Target, a DUF2218 domain-containing protein: MTTVRADVRTDTPARWAKQLASHLGRKLTQEETPSGPQVVMDGEHGSARCLMDTTRPDVLRLEVEGSSPEVAERLTHVVGSHLERFGQKAGLVVEWHTP

Starting design, a 94-residue minibinder: SISIKPINPDIFEMIRDLIAFLGKELPKFKKEIKKLKGYYIELEKASPGEQLNILKKILDIAKELIEKVPDKDGRQDAKNYYDYIDQYYVKQNQ

A model of the two together, with the target as the first chain:
């Protein structure tokens, strides 16, 4: 079990999370949690999920858990690159670290 | 020499999402949405040399429609889709 986290500074965490989850949910499974939306990538090589935690008003917390480091890295790349492209004009920066 | 490459598949998905979003937010603009869908089909069939011109047409129409979205939050969401695609377009013309 591999966990990776990014804290993305933003004044509108819920709006970014909604848009990101809506787009990714076309190919991934989208779920709702008490802390925010979640996307799940499930396949023969393992599974990973990304919680988009919007409980804090000035941070979008991205938390990836994967069955292996390889699957977790794959989802972090997908999530991080999409969010940075959506939020380029807003200056969103996604930096992943192990909590 | 400059190499002409096909549009990234991620951009096709983003255009489809933008068109679907605008169609949902602008139910009264069915003709304009149908025109966007038509350009999307043309984009899928076009040679790499033609794709940037078609993409520009999509962006021009979408930009006008975004300003017609009545809800401020919905308008911003549409702008985020637009900006994602537009930054790709600008990069391809450099």
């Amino acid at each position: 079990m591999t966990t990776v986290r990014a804290d993305v500074r933003t004044d509108t965490p819920a709006r970014w999370a909604k848009q990101l989850a809506s787009h990714l949910g076309r190919k991934l499974t989208q779920e709702e949690t008490p802390s925010g939306p979640q996307v799940v990538m499930d396949g023969e090589h393992g599974s990973a999920r990304c919680l988009m935690d919007t409980t804090r008003p000035d941070v979008l917390r991205l938390e990836v858990e994967g069955s292996s480091p390889e699957v977790a890295e794959r989802l972090t790349h997908v999530v991080g690159s999409h969010l940075e492209r959506f939020g380029q004009k807003a200056g969103l920066v996604v930096e992943w670290h192990t909590p | 020499s400059i190499s002409i490459k096909p549009i990234n598949p991620d951009i096709f998905e983003m255009i489809r999402d933008l068109i679907a979003f605008l169609g949902k937010e602008l139910p009264k603009f069915k003709k304009e949405i149908k025109k966007l869908k038509g350009y999307y089909i043309e984009l899928e069939k076009a040679s790499p040399g033609e794709q940037l011109n078609i993409l520009k047409k999509i962006l021009d129409i979408a930009k006008e429609l975004i300003e017609k979205v009545p809800d401020k939050d919905g308008r911003q969401d549409a702008k985020n889709y637009y900006d994602y695609i537009d930054q790709y377009y600008v990069k391809q013309n450099q």

The target's site is helical and rich in basic residues (R15, R26, K27, R85, K89), alongside histidines H23 and H82, glutamines Q19 and Q88, and aromatic W16 and F86. The binder meets it with helices 1 and 4. Structures and outcomes are computed rather than measured, with each effect drawn from a comparison of predicted interfaces.

All replacements are in the binder, and each mutant is compared with its parent, the best design so far.

## Mutant 1

What follows from E to D at position 13 and D to N at position 83?

Result: The mutant is predicted to bind better and becomes the parent. On helix 1, the shorter D13 keeps the salt bridge to target K27 and packs against R26 instead of K27. On helix 4, neutral N83 still rests against target K89 but loses the salt bridge. That charge pair appears dispensable, though neither replacement can be credited alone.

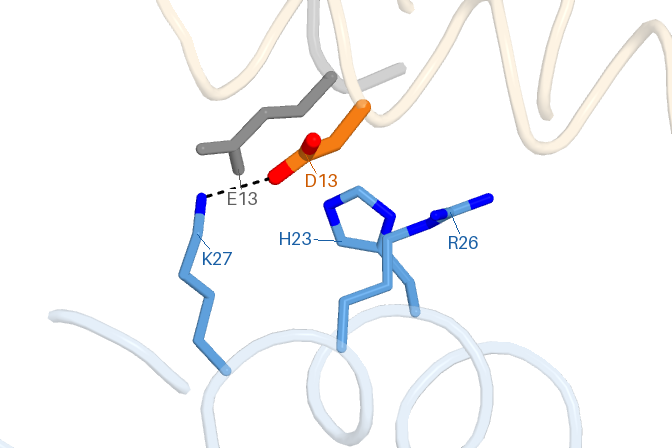
E to D at position 13, with the old side chain gray, the new one orange, and target H23, R26 and K27 blue. These views use one predicted model apiece and draw its polar contacts as dashes; some don't hold up in repeat predictions, and the text doesn't count them.

## Mutant 2

How does helix 1 take D to N at position 10 and D to Y at position 17?

Result: It scores far below the parent. There, D10 hydrogen-bonds to target H23 and H82, while D17 hydrogen-bonds to H23 and forms a salt bridge with R26. The mutant cannot be placed reliably on the target, plausibly because it lacks two acids facing a basic surface.

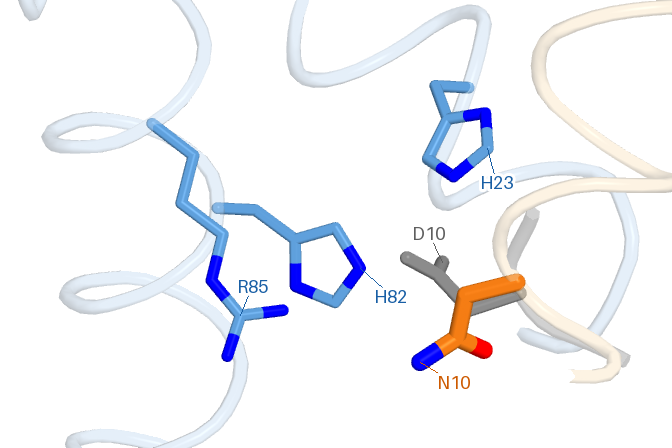
D to N at position 10, overlaid on the parent's pose near target H23, H82 and R85.

## Mutant 3

What about D to H at position 10 with Y to V at position 81?

Result: A much weaker binder is expected. Histidine puts a larger, usually neutral ring where D10 bonded to the target's histidines, and valine may be too short to reproduce the packing of helix 4's Y81 against target Q19 and F86. With no dependable pose, both explanations are tentative.

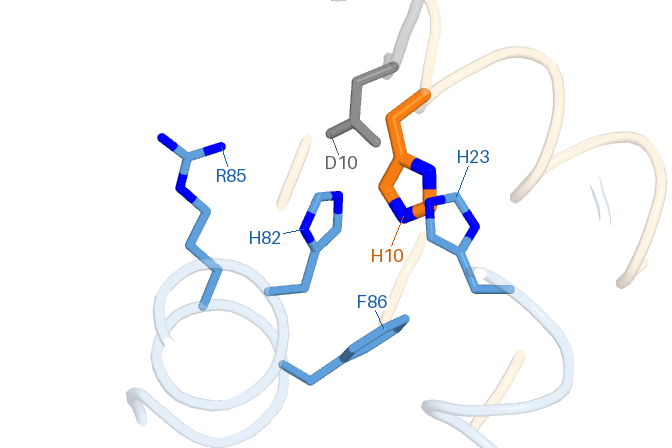
D to H at position 10, overlaid on the parent's pose near target H23, H82, R85 and F86.

## Mutant 4

What happens with D to N at position 17 and G to R at position 74?

Result: The pair is predicted to impair binding severely, and the mutant's placement is uncertain. Asparagine cannot keep D17's salt bridge to target R26. G74, on helix 4, had no stable contact, but arginine there adds bulk and positive charge next to binder D73, which pairs with target R15. Either could be costly.

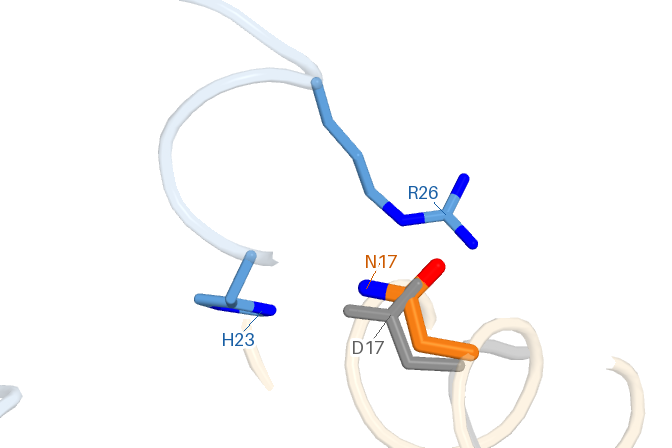
D to N at position 17, overlaid on the parent's pose near target H23 and R26.

## Mutant 5

What does D to L at both positions 10 and 13 do?

Result: This mutant is predicted to bind far worse, and no trustworthy complex emerges. Leucine branches like aspartate but is nonpolar, so it can supply neither D10's hydrogen bonds to the target's histidines nor D13's salt bridge to target K27. Shape alone seems insufficient.

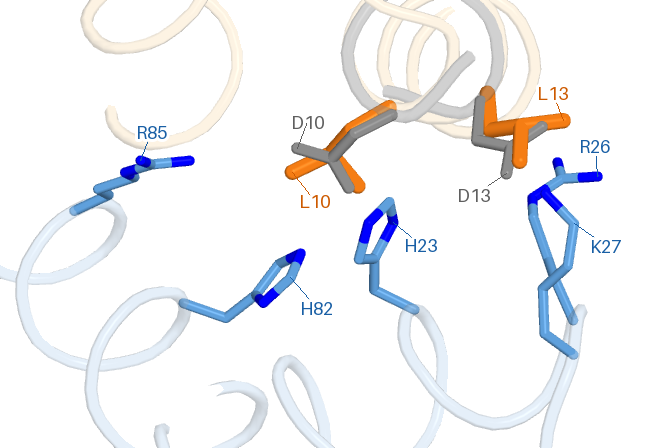
D to L at positions 10 and 13, overlaid on the parent's pose near target H23, R26, K27, H82 and R85.

## Mutant 6

How do P to D at position 9 and K to E at position 34 fare?

Result: Together they are predicted to improve binding, and both are carried forward. Neither position, on helices 1 and 2 respectively, touches the target consistently before or after, so contacts do not explain the gain. A more negative binder may be drawn to the basic site from a distance.

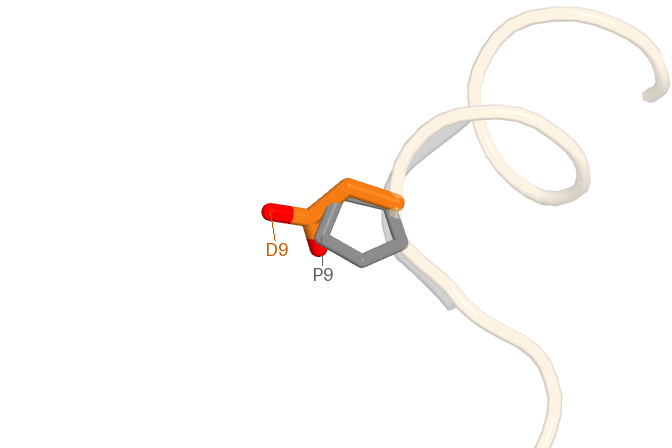
P to D at position 9, with no target residue near enough to draw.

## Mutant 7

What is the effect of D to E at position 10 alone?

Result: The mutant scores below the parent. E10 forms a salt bridge with target R85 but gives up the hydrogen bonds to H23 and H82 and the packing against H82. Binder Y84 also loses its hydrogen bond to R85, although binder D77 gains packing against target Q19. Since the charge is unchanged, side-chain length probably matters here.

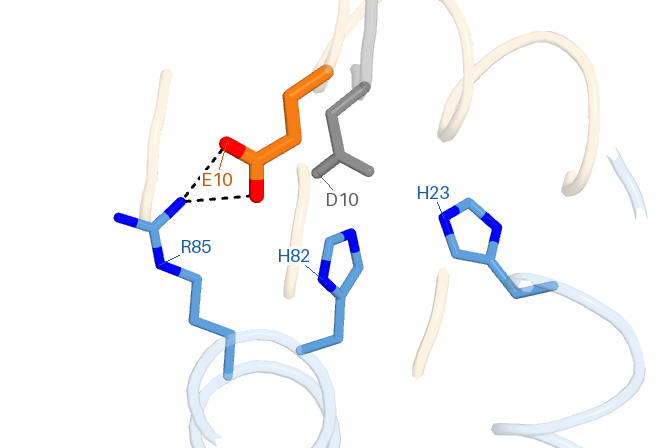
D to E at position 10, beside target H23, H82 and R85.

## Mutant 8

What if D to E at position 10 comes with R to K at position 16?

Result: This too is expected to be a weaker binder. E10 keeps its contacts with target H82 but misses H23. On helix 1, K16 lies against target R26 just as arginine did, leaving two positive charges close together. Binder D77 again gains packing against target Q19, apparently too little to compensate.

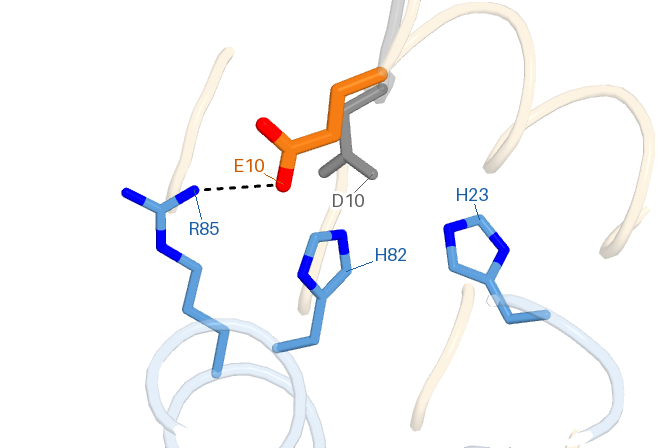
D to E at position 10 in this double mutant, with target H23, H82 and R85.

## Mutant 9

What comes of F to Q at position 21?

Result: It scores above the parent and takes its place. Neither side chain at this helix 1 position makes a lasting target contact, so any effect is probably indirect. Binder D77 gains packing against target Q19, but it also did so in mutants 7 and 8, making that an incomplete explanation.

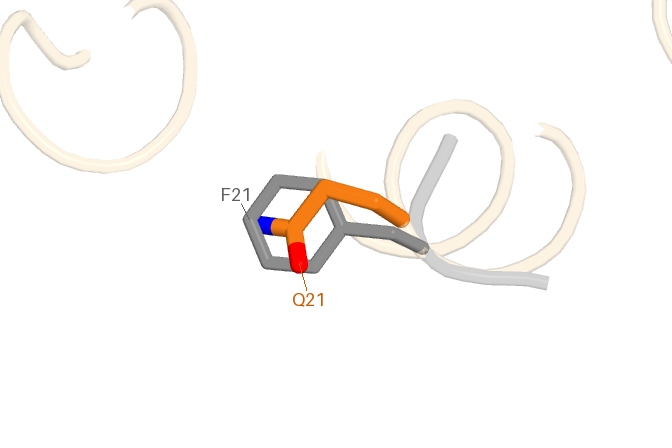
F to Q at position 21, with no target residue within drawing range.

## Mutant 10

How does the binder respond to D to E at position 10 and N to D at position 83?

Result: It is predicted to bind much worse. Yet E10 retains the hydrogen bonds to target H23 and H82, and D83 regains the salt bridge to target K89. The contacts do not account for the drop, and they show that an extra salt bridge need not mean a better prediction.

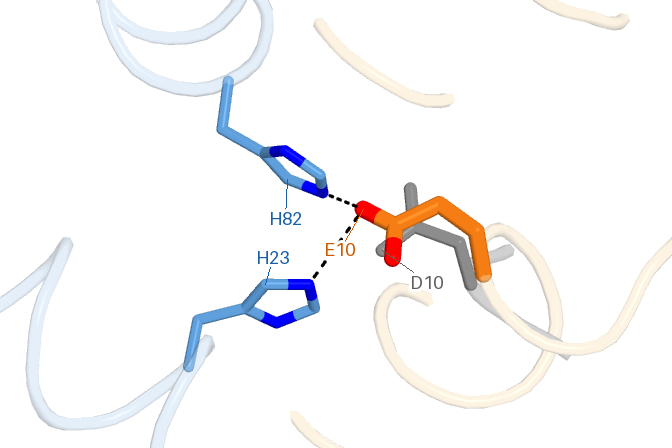
D to E at position 10, next to target H23 and H82.

## Mutant 11

What do D to P at position 10 and R to Y at position 16 bring?

Result: The mutant scores far below the parent. Proline has no side-chain group for hydrogen bonding, and contact with the target's histidines disappears. Y16 keeps the packing against target R26 without the like charge, and binder D13 gains a salt bridge to R26. The loss at position 10 may outweigh these, though the replacements are not separated.

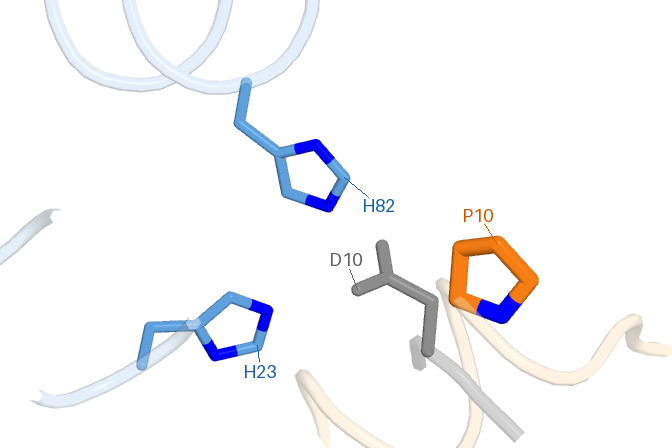
D to P at position 10, with target H23 and H82.

## Mutant 12

What about D to N at position 9 and Y to W at position 88?

Result: A far weaker binder is expected. Position 9 only grazes target K27 either way, but loses its charge. On helix 4, Y88 lay against target R85, whereas the bulkier W88 finds no regular contact. Binder Q87 gains a hydrogen bond to R85's backbone and packing against target Q88, seemingly without making up the difference.

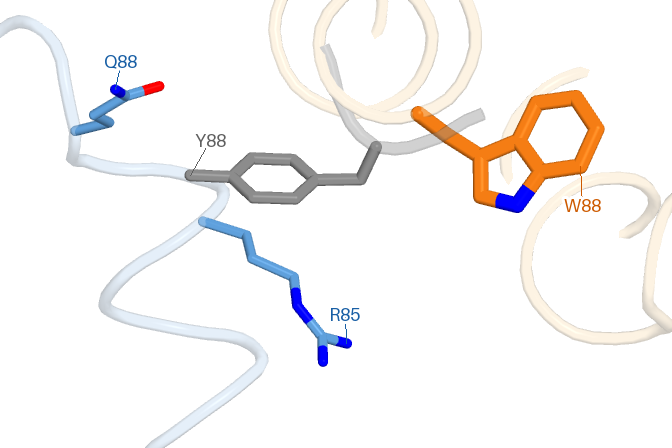
Y to W at position 88, with target R85 and Q88.

## Mutant 13

What follows from M to F at position 14 and D to Q at position 77?

Result: These are predicted to impair binding greatly, leaving no reliable pose. Flexible M14 on helix 1 fitted against target H23 and F86, where a rigid ring may crowd. On helix 4, D77 formed a salt bridge with target R15, which neutral glutamine cannot do.

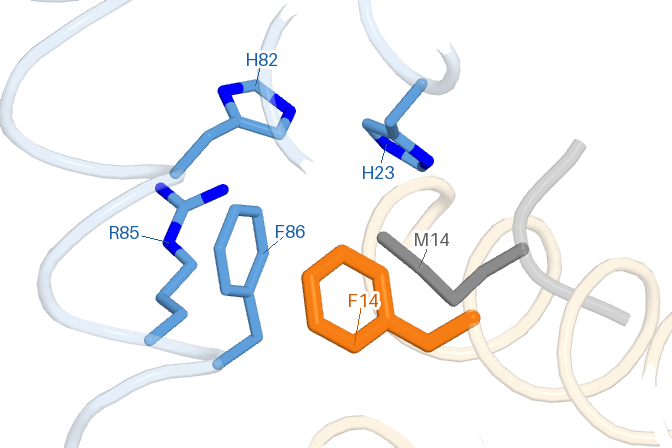
M to F at position 14, with target H23, H82, R85 and F86.

## Mutant 14

How do D to P at position 9 and N to D at position 83 fare?

Result: Restoring these two starting residues gives a mutant predicted to bind worse. P9 loses the charge and the faint contact with target K27, while D83 recovers its salt bridge to target K89. As in mutant 10, that bridge accompanies a decline, but its own effect is not isolated.

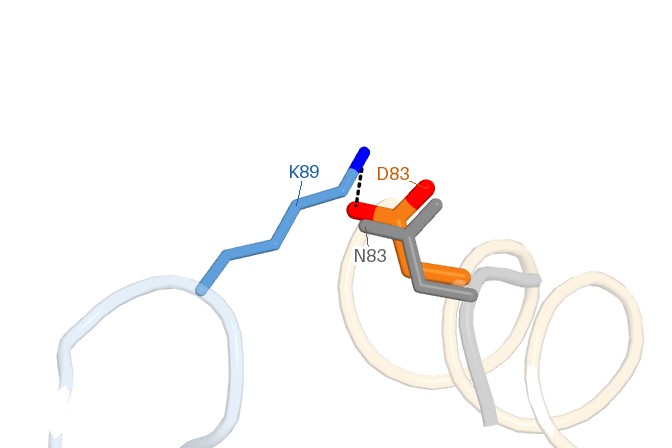
N to D at position 83, beside target K89.

## Mutant 15

What happens with D to E at both positions 10 and 77?

Result: The mutant scores far below the parent, and its position on the target is unresolved. Both charges remain, but each side chain is one carbon longer. That may misalign D10's former bonds to target H23 and H82 and D77's to target R15 and Q19.

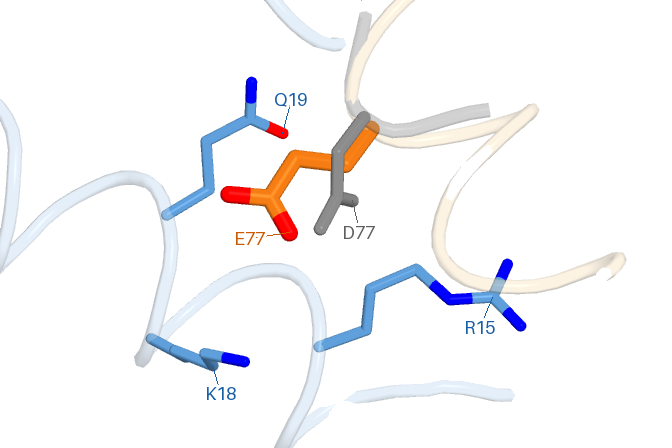
D to E at position 77, with target R15, K18 and Q19.

## Mutant 16

What is the effect of D to W at position 13 and N to T at position 80?

Result: It is expected to be a much weaker binder, with no convincing bound arrangement. Tryptophan cannot form D13's salt bridge to target K27. On helix 4, N80 packed against target W16 and Q19 and hydrogen-bonded to Q19, contacts that shorter, branched threonine may not reach.

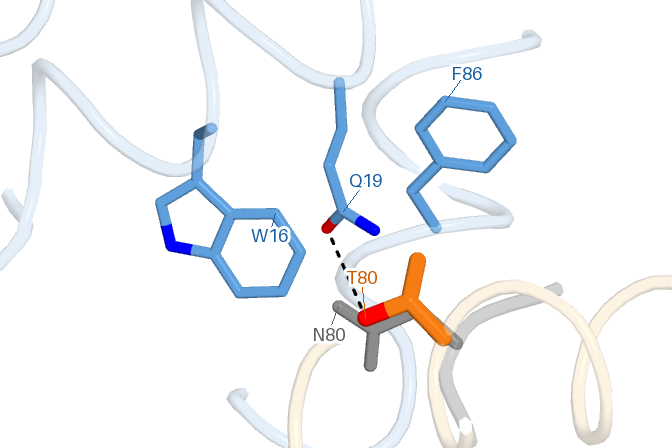
N to T at position 80, with target W16, Q19 and F86.

## What the target wants

The best design is mutant 9, predicted to bind far better than the start. It carries P to D at position 9, E to D at 13, F to Q at 21, K to E at 34 and D to N at 83.

Final sequence: SISIKPINDDIFDMIRDLIAQLGKELPKFKKEIEKLKGYYIELEKASPGEQLNILKKILDIAKELIEKVPDKDGRQDAKNYYNYIDQYYVKQNQ

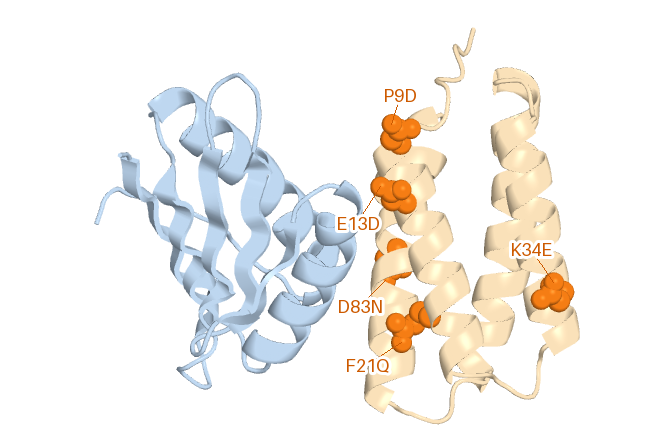
The final complex, with the target pale blue, the binder pale orange and side chains that differ from the start as orange spheres.

The predictions favor short acids facing the target's histidines and basic residues. On helix 1, D10 bonds to target H23 and H82, D13 pairs with K27, and D17 engages H23 and R26. On helix 4, D73 and D77 pair with target R15. The evidence is clearest at position 10, where even glutamate alone is predicted to impair binding.

Uncharged side chains complete the modelled interface. Binder M14, Y81 and Y84 gather around target F86, and Y84 also hydrogen-bonds to target H82 and R85. Binder Y88 lies against target R85, N80 meets target W16 and Q19, and N83 rests on target K89. Outside the main contacts, the predictions favor glutamine at position 21 and acids at 9 and 34, the latter tested as a pair.

They disfavor removing or lengthening the key aspartates, and swapping the packing residues for side chains of different shape, though most of that evidence comes from paired replacements. An added salt bridge is not enough reason to keep a replacement.